# A Helical Minibinder on the Surface of GroES

The binder covers a patch of the co-chaperonin GroES formed by several strands, a short helix and nearby loops, including the end of the chain. Hydrophobic side chains lie here beside accessible backbone groups and a mixture of positive and negative charges.

Target sequence: MKIRPLHDRVLVKRQEVESKSAGGIVLTGSAAGKSTRGTVTAVGKGRVLDNGDIKPLDVKVGDVVIFNEGYGAKTEKIDNEELLILTESDILAIVE

The 94-residue starting minibinder: SLSRAELERQFNYHINNAFLAILQIQGYPDEADRLAPRALKYQLRLMRDFVEERVKDKELKREFRRRIAEARKELTVLAEEVKARAAAERAAAQ

This is the structural model for those sequences.
Amino acid sequence: MKIRPLHDRVLVKRQEVESKSAGGIVLTGSAAGKSTRGTVTAVGKGRVLDNGDIKPLDVKVGDVVIFNEGYGAKTEKIDNEELLILTESDILAIVE
Amino acid sequence: SLSRAELERQFNYHINNAFLAILQIQGYPDEADRLAPRALKYQLRLMRDFVEERVKDKELKREFRRRIAEARKELTVLAEEVKARAAAERAAAQ
């Protein structure tokens, strides 16, 4: 299923974080904490301005980003992948 | 069409994100010289866009512009500190 977010929304695939316990056991997912890095899988067309124009987002599909989950970012399962639905304002930096 | 309280809350989110973005560069010491100025530029653009696009009240817009100018000064100092720390980390790893 292909989903394009509306306007200033961005879909991000969270990067999995590998971590080890004190006993050397490898932890992933919720036990290890969640990464604030991810890869952009889809972008909206842009912000809609008061005059009706659309200002495209700086973020592009394929970008690696650092993001803020401050308001409990919404997630969806799409093709058995958990994707974050973020706004442009939730993106902190573009790494790649 | 947002209330003043909501505009303030969203603006503060942008300010906090800008500091967080610069601090997060500390996790990338090999990339800090490249990433810090990019993150600063990106965050300043988001703040300015928010104010110019969403805030209609002249006095509030003027206040937020002033706060962006102050944040820019602080973020620039922080970005230079982060880059200096990254350079020290690279040297110590030799």

All structures and outcomes here are computed rather than measured, with predicted binding judged by how a model scores the interface. Each variant is made from, and compared with, the best design so far, called the current lead. Substitutions are always in the binder.

## The target's C-terminal segment

The first variant changes tyrosine 42 to isoleucine and arginine 45 to glutamate, both in helix 2. Tyr42 lies against target Ile91, Leu92 and Ile94 and hydrogen-bonds to the Glu88 backbone, while Arg45 forms salt bridges with target Asp58 and Glu88. The pair is far inferior by the score and is discarded. No reliable pose emerges. Lost packing or a new acid among acids could be responsible.

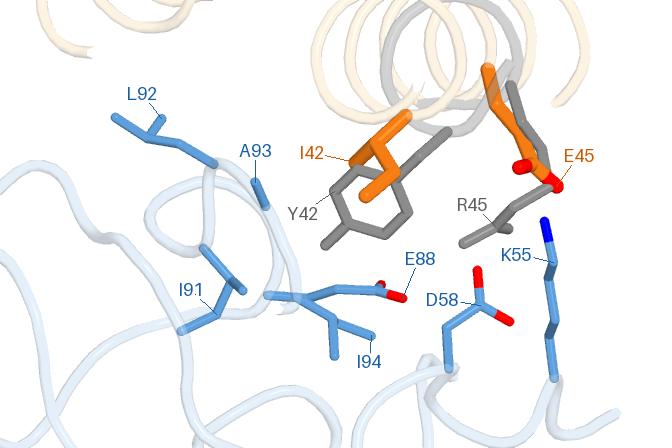
Tyrosine 42 to isoleucine and arginine 45 to glutamate near target Asp58, Glu88 and Ile91, with old side chains gray, new ones orange and target residues blue. The close-ups each come from a single predicted structure, whose polar contacts are dashed; the discussion ignores those that don't recur across predictions.

Glutamate 31 to lysine alters a loop residue that has no steady target contact. This variant is far superior by the score and becomes the current lead. Lys31 only grazes target Val95 and Glu96, so the gain probably comes from replacing a negative charge with a positive one near the target's acidic end.

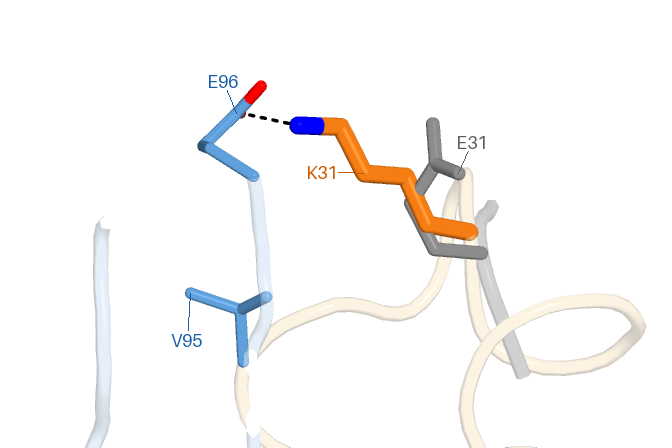
Glutamate 31 to lysine beside target Val95 and Glu96.

## Binder helix 1 and the following loop

In helix 1, histidine 14 to arginine is combined with leucine 20 to lysine. His14 rests on target Ser89, and Leu20 brushes target Asn68 and Leu92. The result is superior by the score, and both substitutions are carried forward. The new side chains touch those same residues only lightly, so the contacts do not explain the gain.

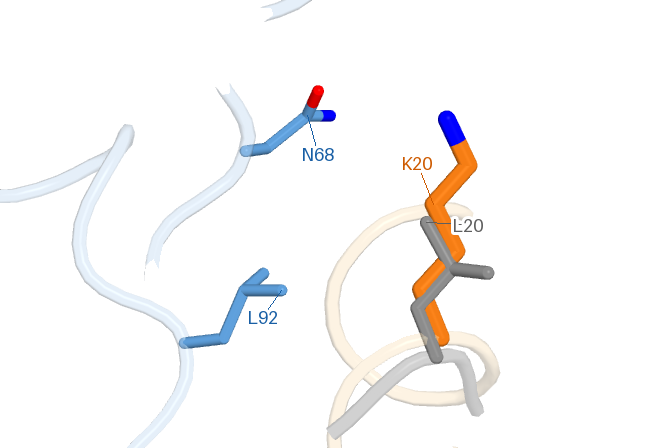
Leucine 20 to lysine near target Asn68 and Leu92.

Next, tyrosine 28 to arginine accompanies arginine 38 to threonine. From the loop, Tyr28 hydrogen-bonds to target Arg37 and packs against it, Ile66 and Val95; from helix 2, Arg38 meets target Ile94. By the score, this variant is far inferior. Arg28 puts a positive charge near target Arg37, and Thr38 scarcely reaches target Ile94 and Glu96. Repulsion and lost packing may both contribute.

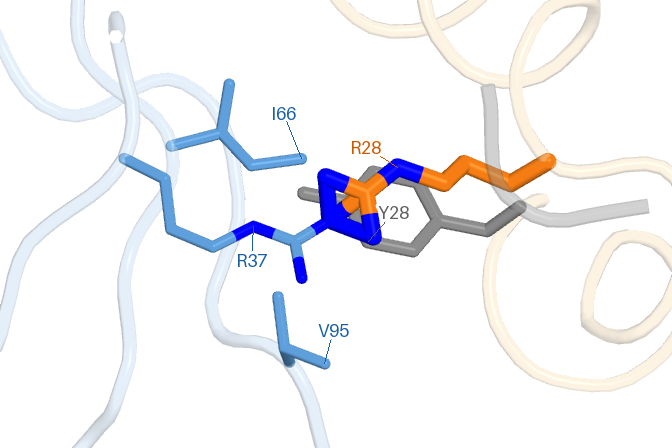
Tyrosine 28 to arginine with target Arg37, Ile66 and Val95.

Lysine 20 to leucine reverses an earlier substitution at the fringe of target Asn68 and Leu92. The score is essentially unchanged, and Lys20 stays. Leu20 settles against target Leu92 without evident benefit, which suggests that Arg14 supplied the gain when the two positions changed together.

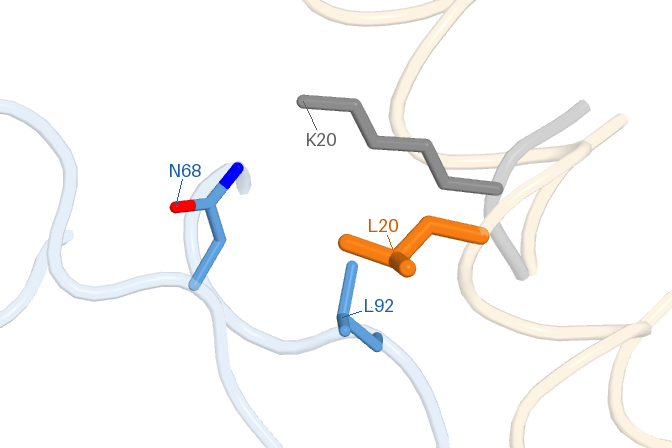
Lysine 20 to leucine near target Asn68 and Leu92.

## Polar contacts along the helices and loop

Another variant pairs arginine 38 to methionine with glutamate 53 to glutamine, both in helix 2. Arg38 contacts target Ile94, while Glu53 forms salt bridges with target Arg47 and Lys55 and leans on Leu49. It proves far inferior by the score, and the binder cannot be placed with confidence. Neutral glutamine cannot keep those salt bridges, a plausible cause, although Met38 may share the blame.

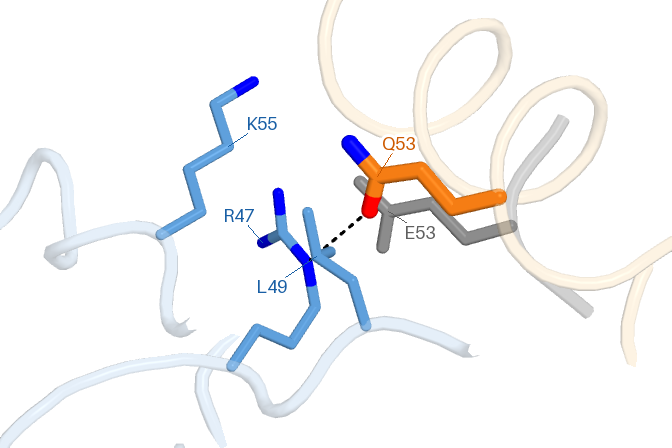
Glutamate 53 to glutamine with target Arg47, Leu49 and Lys55.

Tyrosine 13 to leucine replaces a helix 1 side chain that sits on target Ser89 and hydrogen-bonds to Asp90. This substitution alone is far inferior by the score. Leu13 makes no steady contact, and binder Gln43 loses its bond to the target Ile91 backbone, although binder Lys20 gains one to target Asn68. Leucine probably lacks the reach and the hydroxyl this site favors.

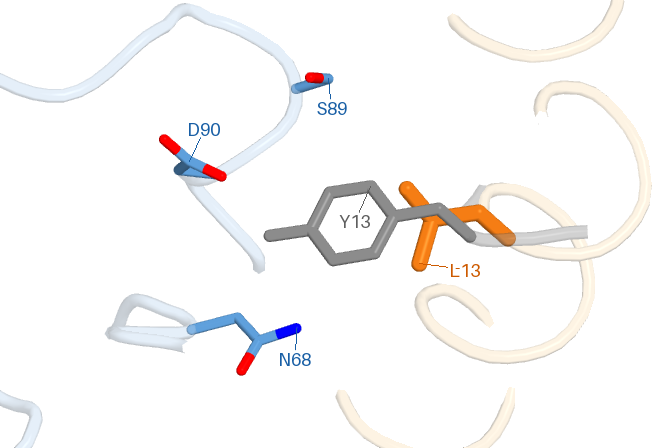
Tyrosine 13 to leucine near target Asn68, Ser89 and Asp90.

Lysine 31 to proline is then tested with tyrosine 42 to arginine. In the current lead, Lys31 forms a salt bridge with target Glu96, and Tyr42 touches target Asp58, Ile91 and Leu92 while bonding to the Glu88 backbone. The combination is far inferior by the score and yields no trustworthy pose. Proline removes a charge and restricts the loop, and arginine replaces an aromatic ring, but this variant cannot separate their effects.

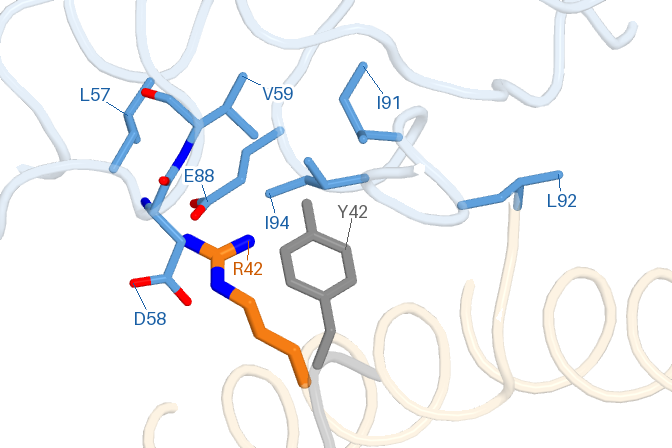
Tyrosine 42 to arginine, laid onto the earlier design's pose, near target Asp58, Glu88, Ile91 and Leu92.

Tyrosine 13 to threonine and tyrosine 28 to tryptophan alter two aromatic contacts, the first with target Ser89 and Asp90, the second with target Arg37, Ile66 and Val95. The score rates this variant far inferior. Thr13 has no lasting contact, and Trp28 still meets target Arg37 and Ile66 but loses the hydrogen bond and the Val95 contact. Either loss could matter, and a new salt bridge from binder Arg34 to target Glu96 does not compensate.

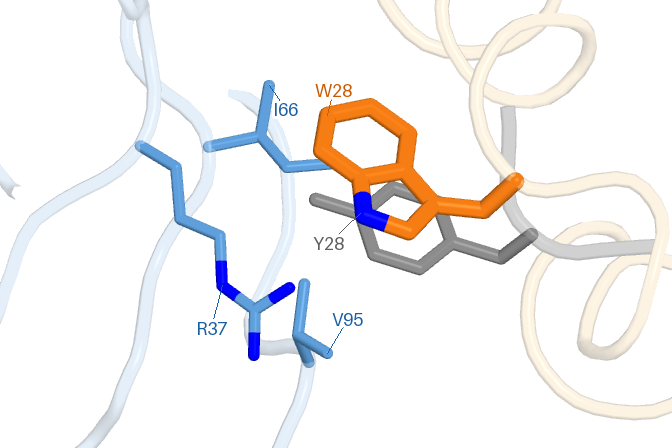
Tyrosine 28 to tryptophan with target Arg37, Ile66 and Val95.

Arginine 14 to histidine comes with glutamine 43 to isoleucine. Arg14 skims target Ser89, whereas Gln43, in helix 2, hydrogen-bonds to the backbone of target Ile91 and Leu92. The outcome is far inferior by the score, with no dependable pose. Earlier designs dock with His14, so suspicion falls on isoleucine, whose side chain cannot form hydrogen bonds, though its effect is not isolated.

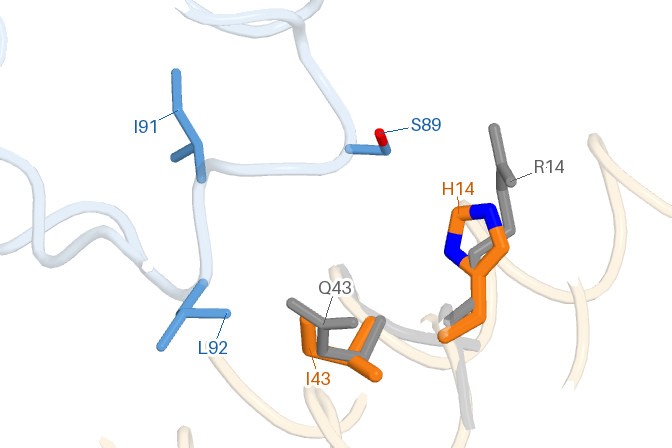
Glutamine 43 to isoleucine and arginine 14 to histidine near target Ser89, Ile91 and Leu92.

## Around target Ile66 and Ile91

Glutamine 24 to leucine changes a helix 1 residue lying against target Ile66. The variant is about level by the score and is not kept. Leu24 makes the same contact, suggesting that side chains of similar size serve here whether polar or not.

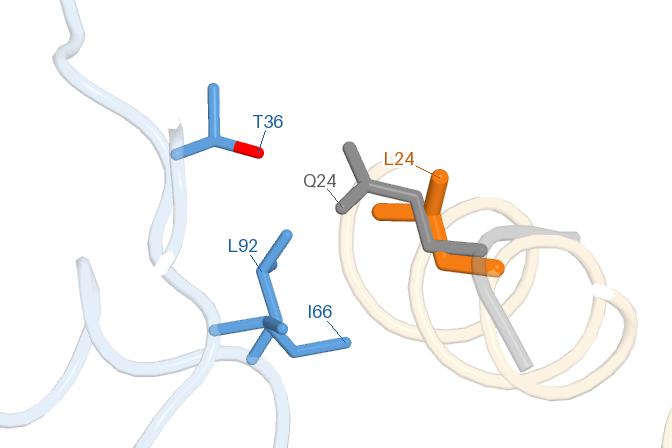
Glutamine 24 to leucine with target Thr36, Ile66 and Leu92.

Tyrosine 42 to arginine now appears alone, replacing the residue that contacts target Asp58, Ile91, Leu92 and the Glu88 backbone. It is superior by the score and becomes the current lead. Arg42 packs against target Asp58 and Ile91, forms a salt bridge with Asp58, and bonds to the Glu88 and Ile91 backbones. Elsewhere, binder Lys31 gains a bond to the target Val95 backbone and binder Arg45 pairs with target Glu88, while binder Gln43 gives up its bond to target Ile91. A long, positive hydrogen-bond donor seems to suit this acidic site. The earlier failure with Pro31 therefore points to proline, or to the combination.

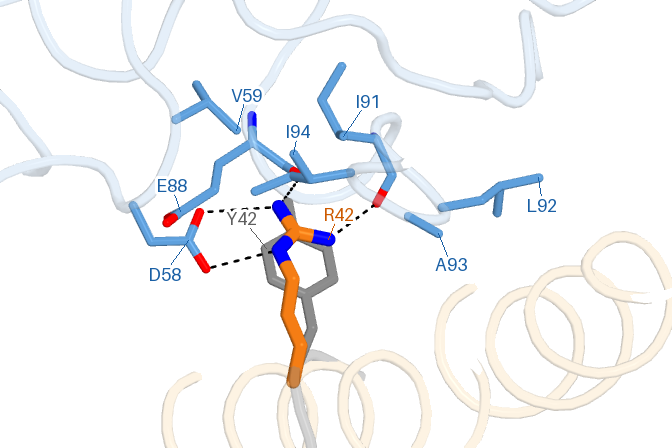
Tyrosine 42 to arginine among target Asp58, Glu88 and Ile91.

## The loop and the flanks of helix 1

Lysine 31 to glutamate is joined by valine 77 to alanine. Lys31 bonds to the target Val95 backbone, while Val77, in helix 3, has no steady target contact. This variant is inferior by the score. Neither new residue engages the target. The result fits the earlier preference for lysine near target Glu96, although an effect of Ala77 cannot be excluded.

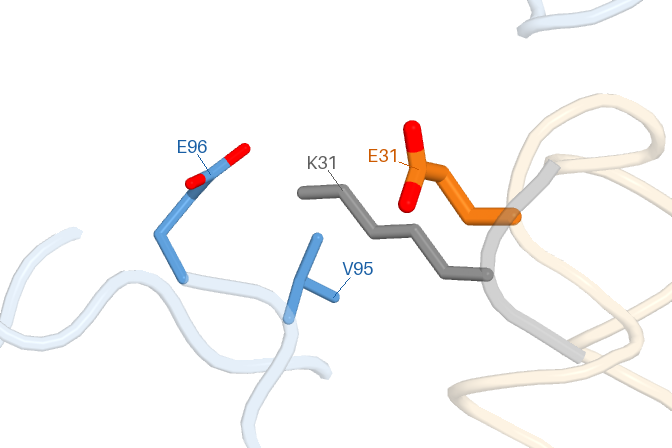
Lysine 31 to glutamate beside target Val95 and Glu96.

Isoleucine 25 to glutamate affects a helix 1 residue that just reaches target Ala93. By the score it is inferior. Glu25 finds no stable partner, and binder Lys31 loses its bond to target Val95. The added charge may disturb the neighboring loop.

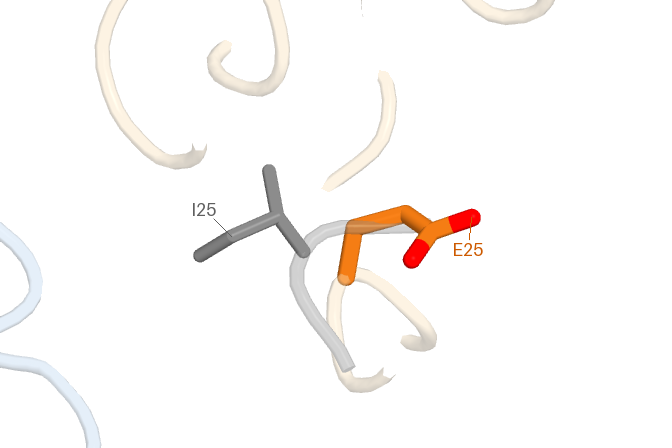
Isoleucine 25 to glutamate, with the old binder laid onto the new pose.

Tyrosine 13 to aspartate replaces a side chain that now rests on target Asn68 and bonds to Asp90. The variant is inferior by the score. Asp13 holds no steady contact, and the bond from binder Lys31 to target Val95 again disappears. Like leucine and threonine, aspartate is probably too short, and target Asp90 may also repel it.

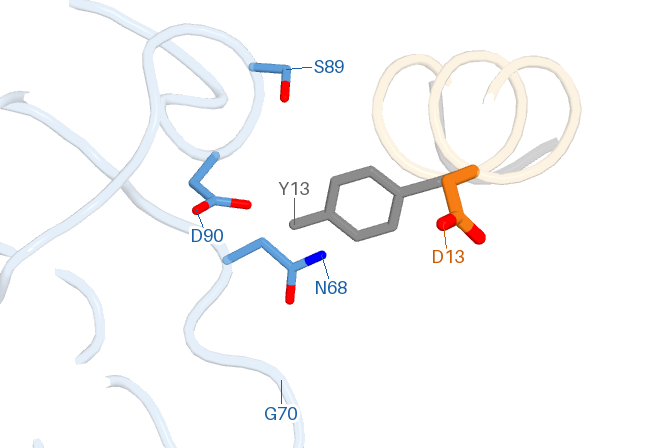
Tyrosine 13 to aspartate near target Asn68, Ser89 and Asp90.

Lysine 20 to glutamine revisits the light contact with target Asn68 and Leu92. The score hardly moves, and the current lead stands. Gln20 only brushes target Leu92, consistent with a tolerant position at the rim.

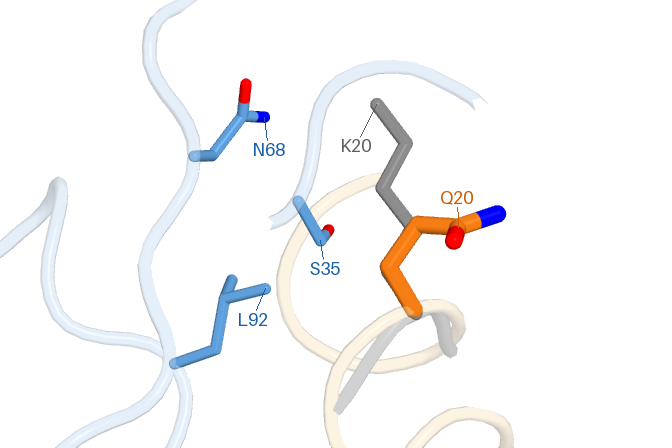
Lysine 20 to glutamine near target Ser35, Asn68 and Leu92.

## The whole interface

The best design carries histidine 14 to arginine, leucine 20 to lysine, glutamate 31 to lysine and tyrosine 42 to arginine. It is far superior to the start by the score, and its interface is predicted with confidence.

Its sequence: SLSRAELERQFNYRINNAFKAILQIQGYPDKADRLAPRALKRQLRLMRDFVEERVKDKELKREFRRRIAEARKELTVLAEEVKARAAAERAAAQ

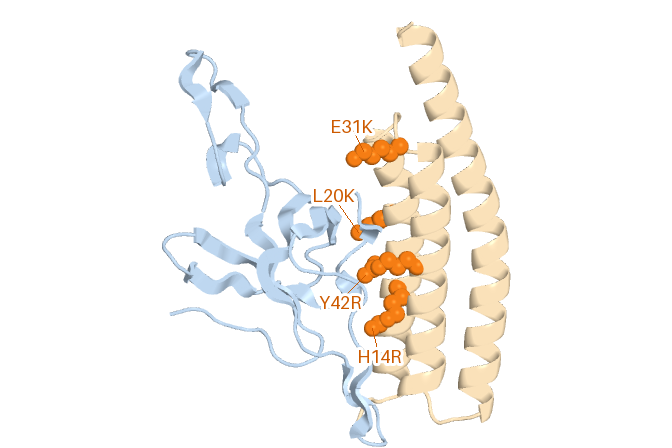
The final complex, with the target pale blue, the binder pale orange and side chains that differ from the start as orange spheres.

The predictions favor a binder that matches the local charges of GroES and hydrogen-bonds to the backbone of its C-terminal segment. Single substitutions give the clearest support to lysine at binder position 31, near target Glu96; arginine at 42, facing target Asp58; and tyrosine at 13, reaching target Asp90. Arginine also seems preferred at 14, for reasons the contacts leave unclear.

Paired substitutions suggest, less directly, keeping binder Tyr28 against target Arg37, binder Gln43 on the target backbone, binder Arg45 beside target Asp58 and Glu88, and binder Glu53 opposite target Arg47 and Lys55. Binder Asn17, Ala21, Leu35 and Asp49 also make modelled contacts but are untested, while positions 20 and 24 accept both polar and hydrophobic residues. The predictions disfavor shorter side chains at 13, glutamate at 25 or 31, and probably proline at 31 or a positive charge at 28.